Editing a nanobody against a PilT protein domain protein

The target was a PilT protein domain protein from Pseudomonadota, possibly one domain of a longer chain. Its binding site combined helices, neighbouring loops and a little strand, with both hydrophobic and polar residues.

Target sequence: MSGKYLVDTHILLWVLNADSRLSDHHRDIFLAGREVIISAVSVAEIAIKKSIGKVTLTGDVVDILRSNGIPILGINELHAARLEHLPLHHRDPFDRLLVAQAQIEGLTLVTADRQFSSYDVALV

Starting nanobody: QVQLVESGGALVQPGGSLRLSCAASGFTVSGSGVRWYRQAPGKEREWVAYIFLTDIFKSYEDSVKGRFTISRDDARNTVYLQMNSLKPEDTAVYYCAKKVVLSGLSTSTSWGQGTQVTVSS

Here is the predicted structure of the unmutated complex.
């Protein structure tokens, strides 16, 4: 899926909250004609964090994504099985699933976390 | 049914100003992403500006930064493109657009009919 971007959870939250930590480069990836994708993994992470008071977000994240034309990538068995063979650079299962999805689907991962550079995955 | 109708295109002199309108129906512009594109004769359609979620989150193509401003009026369900310091290279048909999720990862873009902007000395 060349030319498609999988946006990590932190970048998504910074976008939704107009957070000044969002770099101009990452903001520009949401420009017209770019194919931006959000993982169901990130939706789950946000849901969990909302339920325990760690994130404040007005509105339903799924509705927000759909009304802005941002498709949600589901987790399938190929994504899940890939976890067994990933190097152990991260402990966070959400991050590991995002890497697996990016590898299986051929997506460029959008992230501010330098630790993702340890994997065989395209980054911006 | 998503529909977008552009208006306000005109012939203007270099250095002039113009405001385009994009009237939306079938969705609300508040909390939704709307983009402006333009297409010059013989060229591919190119992105110009994007307003996402709130008035604070706006993005512009480099050549129009500082000259163009995207905004919206929630009560009129309309998105605007204010164009200042117009140049001959801004001559194009201007389109507003909404991206729609079809299924899975598939998306498509709903386009308006376009409005002609001509910048000529």
């Amino acid at each position: 899926m060349s030319g498609k971007y999988l946006v990590d959870t932190h970048i998504l939250l910074w976008v939704l909250n107009a957070d000044s930590r969002l770099s101009d480069h990452h903001r520009d990836i949401f420009l017209a004609g770019r194919e931006v994708i959000i993982s169901a993994v990130s939706v789950a992470e946000i849901a969990i964090k909302k339920s325990i008071g760690k994130v404040t977000l007005t509105g339903d994240v799924v509705d927000i994504l759909r009304s802005n034309g941002i498709p949600i990538l589901g987790i399938n068995e190929l994504h899940a099985a890939r976890l067994e063979h990933l190097p152990l650079h991260h402990r966070d299962p959400f991050d590991r699933l995002l890497v697996a999805q990016a590898q299986i689907e051929g997506l460029t991962l959008v992230t501010a976390d330098r630790q993702f550079s340890s994997y065989d995955v395209a980054l911006v | 049914q998503v529909q977008l109708v552009e208006s306000g295109g005109a012939l203007v002199q270099p250095g002039g100003s113009l405001r385009l309108s994009c009237a939306a129906s079938g969705f609300t512009v508040s909390g939704s992403g709307v983009r402006w594109y333009r297409q010059a004769p013989g060229k591919e359609r190119e992105w110009v500006a994007y307003i996402f979620l709130t008035d604070i989150f706006k993005s512009y193509e480099d050549s129009v930064k500082g000259r163009f401003t995207i905004s919206r009026d929630d009560a009129r369900n309309t998105v605007y493109l204010q164009m200042n310091s117009l140049k001959p290279e801004d001559t194009a048909v201007y389109y507003c657009a909404k991206k729609v999720v079809l299924s899975g990862l598939s998306t498509s873009t709903s386009w308006g009919q376009g409005t002609q902007v001509t910048v000529s000395s």

Numbering runs sequentially along each chain, without an antibody scheme, and CDR1 to CDR3 are the nanobody's binding loops. All structures and binding changes here were computed, and none was measured. Each design was made from the best one so far, called the parent sequence.

The first design changed leucine 53 to phenylalanine and isoleucine 56 to alanine in CDR2. The leucine rested on target Leu16, and the isoleucine grazed target Ala18. After these edits, the binder was predicted to hold on about as tightly as the parent sequence, which stayed. Phe53 also reached target Ile64, while Ala56 remained peripheral, for no apparent net benefit.

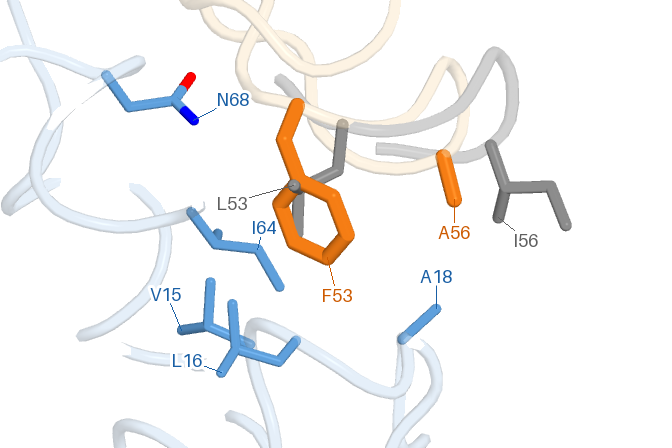
Leucine 53 to phenylalanine and isoleucine 56 to alanine, with old side chains gray, new ones orange, and target residues including Leu16, Ala18 and Ile64 blue. Throughout, dashed lines are the polar contacts of just the one model drawn; the text counts only contacts that most of the models share.

In CDR1, glycine 33, whose backbone hydrogen-bonded to target Asn68, was changed to lysine. The modelled complex was far less stable, and the edit was dropped. The binder could not be placed reliably; possibly a long, charged side chain had no room there.

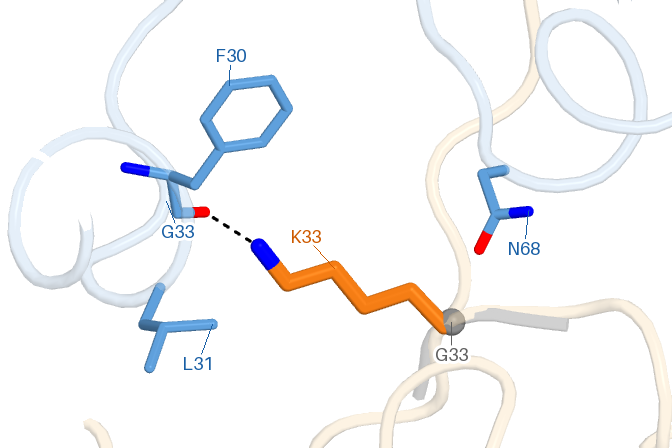
Binder glycine 33 to lysine, near target Phe30, Leu31 and Asn68.

Another design changed leucine 53 to isoleucine, at the CDR2 contact with target Leu16. Incorporating it left predicted affinity about the same, and it was not kept. Ile53 only brushed target Ile64 and Asn68. Elsewhere the binder gained packing on target Ala18 and a hydrogen bond to Gly69, but lost packing on Ile70 and a bond to Asn68, perhaps an even trade.

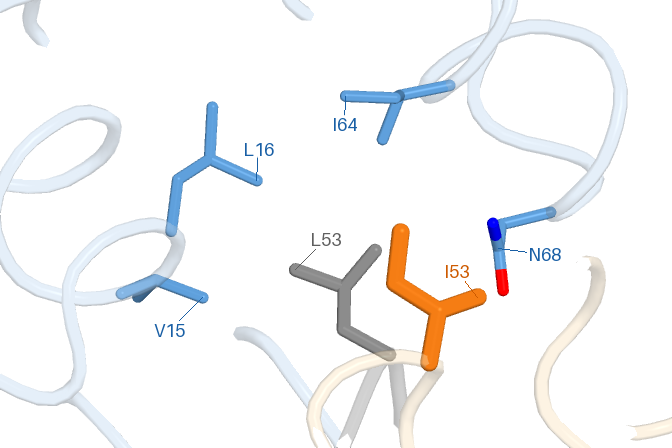
Leucine 53 to isoleucine, near target Leu16, Ile64 and Asn68.

Arginine 35 to leucine in CDR1 came paired with leucine 105 to tryptophan in CDR3. The arginine skimmed target Ala32, while Leu105 lay against target Met1, Ile37, Pro71 and Leu73. In predicted binding, this was a large step backward, and the parent sequence stayed. No dependable bound structure emerged. Tryptophan may have been too bulky, but either edit could have been responsible.

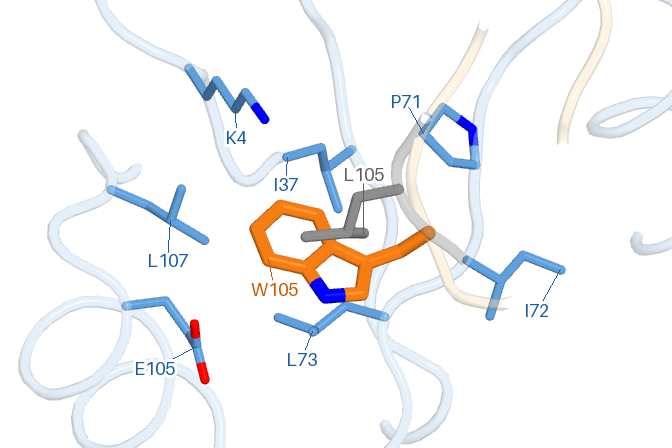
Leucine 105 to tryptophan, near target Ile37, Pro71 and Leu73.

Next came lysine 99 to tyrosine, where CDR3 leaned on target Gly69. Given this edit, the binder was expected to bind far worse, so lysine stayed. Its placement was uncertain, though a rigid ring might fit poorly where a flexible, positive chain had been.

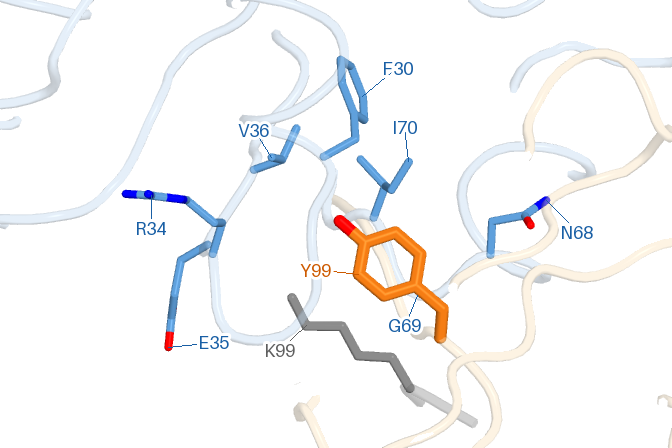
Lysine 99 to tyrosine, overlaid on the parent sequence's pose, near target Arg34, Glu35 and Gly69.

Tyrosine 50 to glycine removed a CDR2 ring that made only glancing contact with target Phe30 and Asn68. Afterward, the binder was predicted to hold on more tightly, and this design became the parent sequence. Gly50 itself hardly met target Leu31, but binder Arg35 now hydrogen-bonded to that residue's backbone and pressed against target Leu31 and Gly33. Removing the ring probably let the arginine settle onto the target.

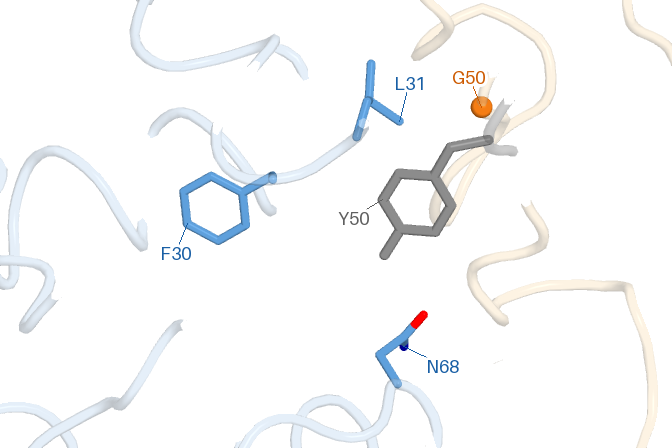
Tyrosine 50 to glycine, near target Phe30, Leu31 and Asn68.

Phenylalanine 57 to tryptophan enlarged a CDR2 residue sitting among target Val15, Leu22, Arg27 and Leu31. The modelled complex was about equally stable, and the edit was not adopted. Trp57 kept those neighbours, added target Ala18 and Asp19, and hydrogen-bonded to the Val15 backbone. Contacts lost by binder Tyr37, Ile56 and Ser59 may have cancelled the gains.

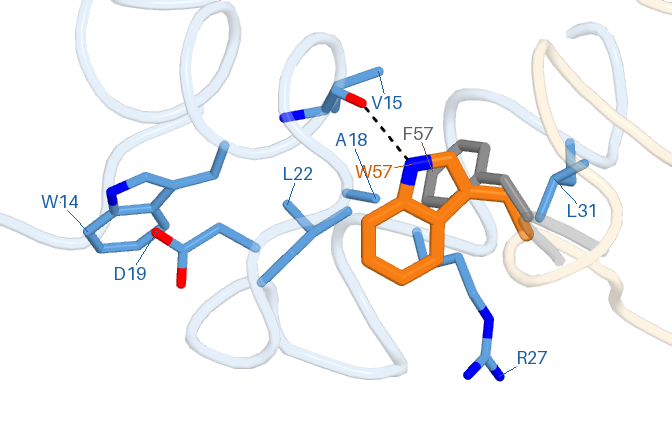
Phenylalanine 57 to tryptophan, near target Val15, Ala18, Asp19 and Leu22.

Lysine 99 to glutamate reversed a charge in CDR3. By now the lysine hydrogen-bonded to the backbones of target Gly33 and Arg34, besides touching Gly69. The edit reduced predicted affinity and was dropped. Glu99 kept the Gly69 contact but neither bond, plausibly because glutamate cannot donate hydrogen bonds to backbone carbonyls as lysine can. A new bond from binder Lys58 to target Arg27 apparently did not compensate.

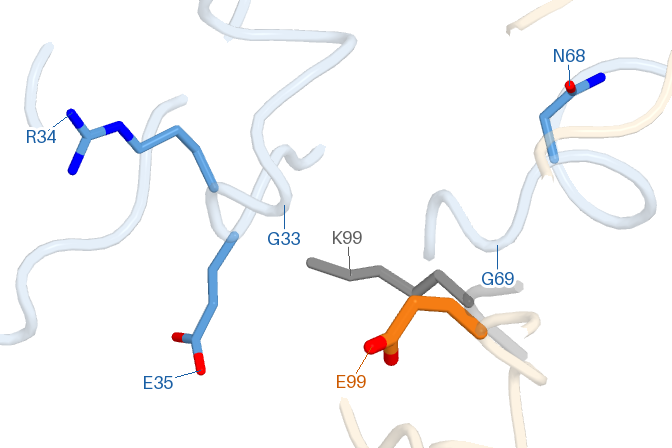
Lysine 99 to glutamate, near target Gly33, Arg34, Glu35 and Gly69.

One design combined arginine 35 to isoleucine with leucine 105 to aspartate. Arg35 bonded to the backbones of target Phe30 and Leu31, and Leu105 covered target Ile37, Pro71 and Leu73. In computed binding, the pair was a long step back from the parent sequence and was discarded. There was no trustworthy pose to inspect. Losing arginine's bonds or putting a charge on a hydrophobic patch could each have hurt.

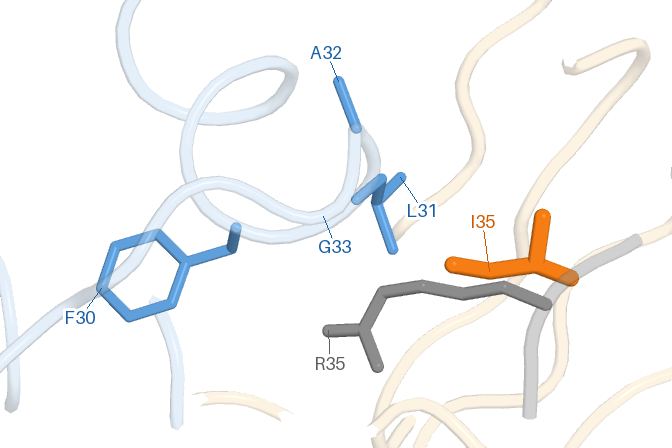
Arginine 35 to isoleucine, near target Phe30, Leu31 and Gly33.

Phenylalanine 57 to methionine replaced the ring lying against target Val15, Leu22, Arg27 and Leu31. With this edit the binder was expected to bind better, and it became the parent sequence. Met57 kept those contacts and added target Ala18, suggesting that a flexible hydrophobic chain followed this surface well. Binder Val101 also reached target Arg66, but binder Ser32, Tyr37 and Lys99 lost hydrogen bonds, so the contacts only partly explained the gain.

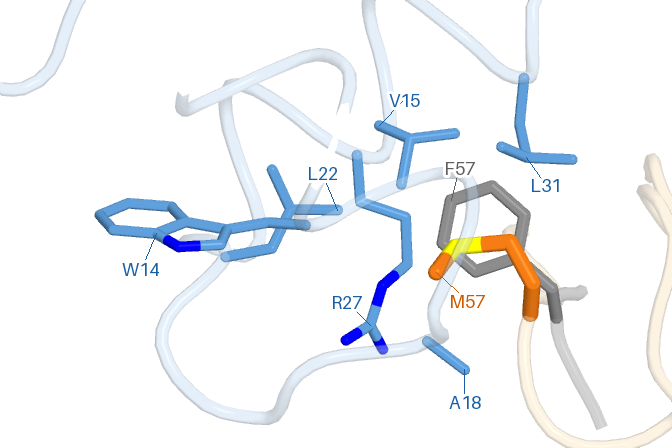
Phenylalanine 57 to methionine, near target Val15, Ala18, Leu22 and Leu31.

Phenylalanine 52 to leucine altered a CDR2 residue touching target Val15, Phe30, Leu31, Asn68 and Ile70. The binder's predicted grip was about as tight as that of the parent sequence, which was retained. Leu52 still met target Phe30, Leu31 and Asn68, which may have been the part of the patch that mattered most.

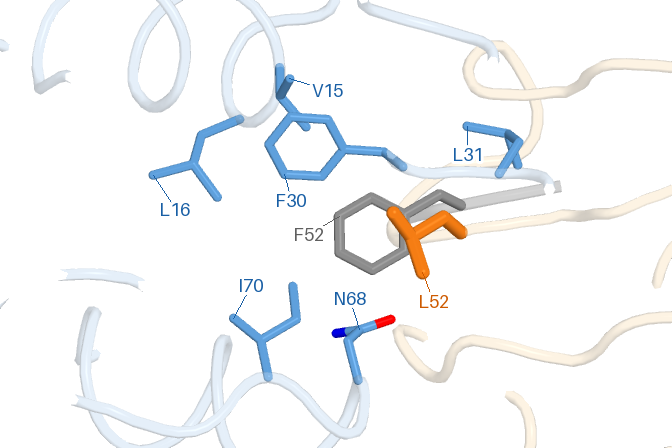
Phenylalanine 52 to leucine, near target Phe30, Leu31, Asn68 and Ile70.

Phenylalanine 52 to serine put a small polar group in place of that same ring. The modelled complex was less stable, and the edit was rejected. Ser52 scarcely reached target Leu31, and binder Met57 lost its packing there too. Set beside the leucine result, this suggested that position 52 needed hydrophobic bulk, though not necessarily a ring.

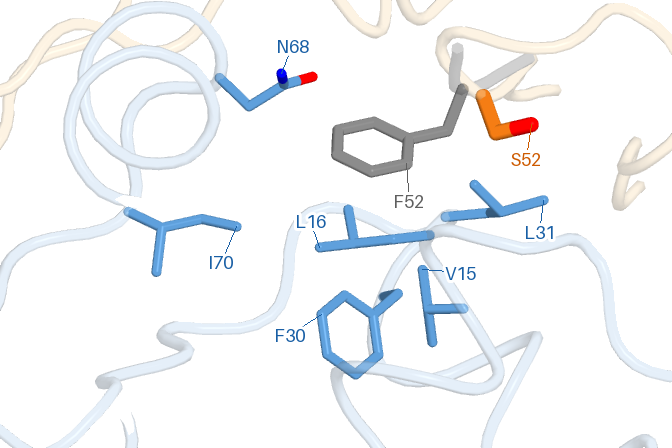
Phenylalanine 52 to serine, near target Phe30, Leu31 and Asn68.

Glycine 31 to asparagine in CDR1 was made alongside methionine 57 to phenylalanine. The glycine lightly touched target Asn68, and the methionine lay on target Val15, Ala18, Leu22, Arg27 and Leu31. Incorporating both reduced predicted affinity, so neither was kept. Asn31 made backbone hydrogen bonds with target Ser67 and Asn68, and Phe57 traded target Ala18 for Phe30. Binder Phe52 and Leu53 lost target Ile70 and Ile64 respectively, which may have outweighed the added bonds. Neither edit could be blamed alone.

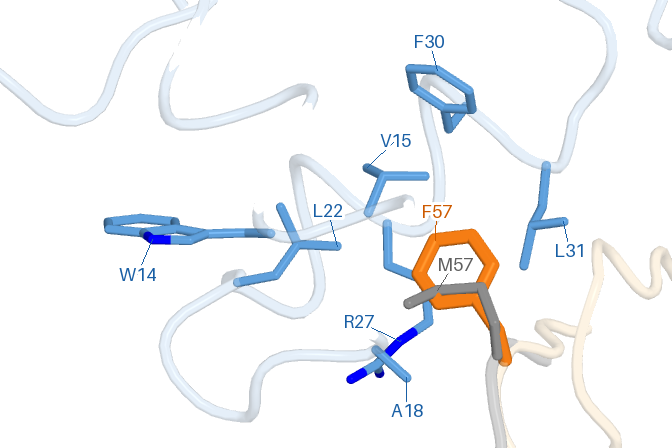
Methionine 57 to phenylalanine, near target Val15, Ala18 and Phe30.

Phenylalanine 52 to leucine was then combined with leucine 53 to isoleucine. Phe52 spanned target Val15, Phe30, Leu31, Asn68 and Ile70, while Leu53 touched target Leu16 and Ile64. In predicted binding this was an improvement, and it became the parent sequence. Leu52 held target Phe30, Leu31 and Asn68, and Ile53 kept the old packing while adding a backbone hydrogen bond to Asn68. Binder Lys99 regained its bond to target Gly33, as it had with Leu52 alone. Each edit had been neutral separately, although Ile53 was tested in an earlier background, so the neighbours probably fitted better as a pair.

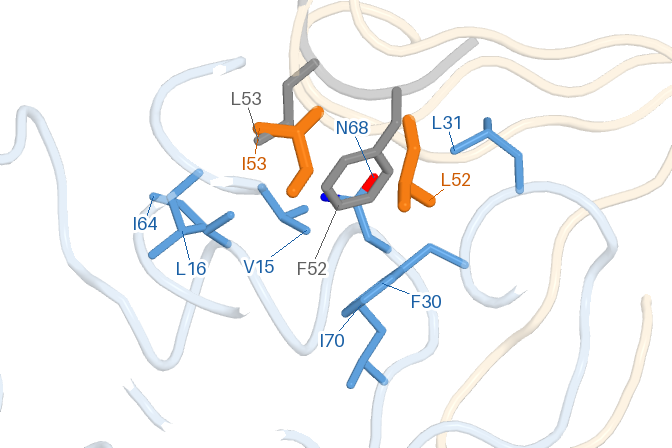
Phenylalanine 52 to leucine and leucine 53 to isoleucine, near target Leu16, Phe30, Ile64 and Asn68.

Methionine 57 to phenylalanine was also tried alone, at the patch around target Val15, Ala18 and Leu22. Given this edit, the binder was expected to bind much as before, and methionine stayed. Phe57 again exchanged target Ala18 for Phe30. Methionine's earlier advantage therefore seemed to depend on its surroundings, perhaps binder positions 52 and 53.

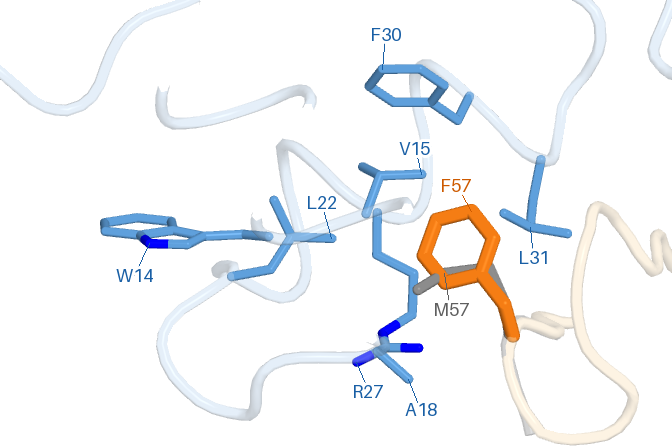
Methionine 57 to phenylalanine, near target Ala18, Leu22, Arg27 and Phe30.

Isoleucine 56 to valine shortened a CDR2 side chain resting on target Ala18. After the edit, the binder was predicted to hold on about as tightly as the parent sequence, which remained in place. Val56 only grazed Ala18, suggesting that this contact contributed little.

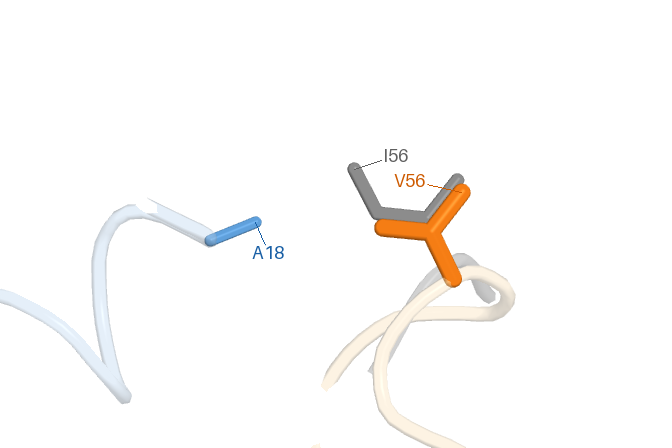
Isoleucine 56 to valine, beside target Ala18.

Arginine 35 to tryptophan replaced the CDR1 residue that bonded to the backbones of target Phe30 and Leu31 and lay against Leu31 and Gly33. The modelled complex was less stable, so arginine stayed. Trp35 kept the Leu31 bond and Gly33 contact but lost the rest, and binder Met57 slipped off target Ala18. Tryptophan's lone ring donor probably could not replace arginine's several.

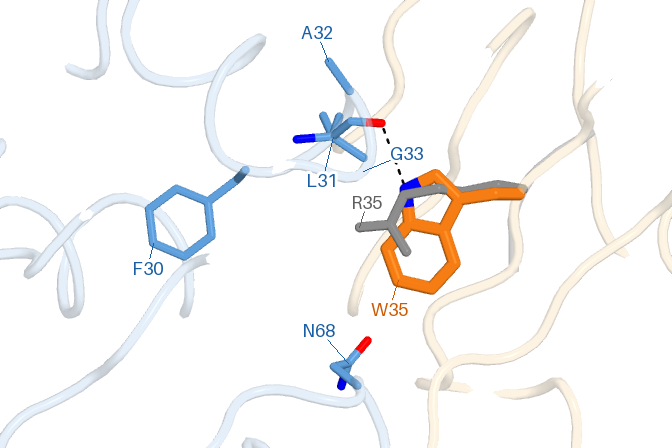
Arginine 35 to tryptophan, near target Phe30, Leu31 and Gly33.

The best design overall carried tyrosine 50 to glycine, phenylalanine 52 to leucine, leucine 53 to isoleucine and phenylalanine 57 to methionine, all in CDR2. It was predicted to bind far better than the starting nanobody, with a confidently modelled interface.

Final sequence: QVQLVESGGALVQPGGSLRLSCAASGFTVSGSGVRWYRQAPGKEREWVAGILITDIMKSYEDSVKGRFTISRDDARNTVYLQMNSLKPEDTAVYYCAKKVVLSGLSTSTSWGQGTQVTVSS

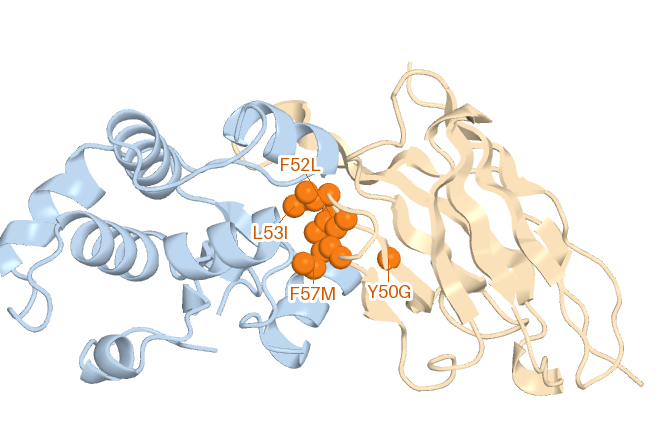
The whole final complex, with the target pale blue, the binder pale orange and side chains differing from the start as orange spheres.

Against this target, the predictions favored medium-sized hydrophobic side chains in CDR2. Binder Leu52 covered target Phe30 and Leu31, Ile53 met target Leu16 and Ile64, and Met57 lay across target Val15, Ala18 and Leu22, where aromatic rings were also tolerated. Glycine was preferred over tyrosine at binder position 50, apparently for the room it left, while position 56 was forgiving.

The predictions also favored long, positive hydrogen-bond donors facing the target backbone from Phe30 to Arg34, supplied by binder Arg35 and Lys99, with framework Trp47 bonding alongside them. Binder Gly31, Gly33 and Ile53 made backbone bonds to target Asn68, and binder Val101, Leu105 and Thr107 gathered around target Pro71.

The binder edits to avoid, by these predictions, were lysine at 33, tryptophan at 35, serine at 52, and glutamate or tyrosine at 99. Leucine remained the cautious choice at 105, although its replacements were only tested together with the loss of Arg35. Extra contacts alone did not guarantee better predicted binding, and edits that were neutral separately were worth trying together.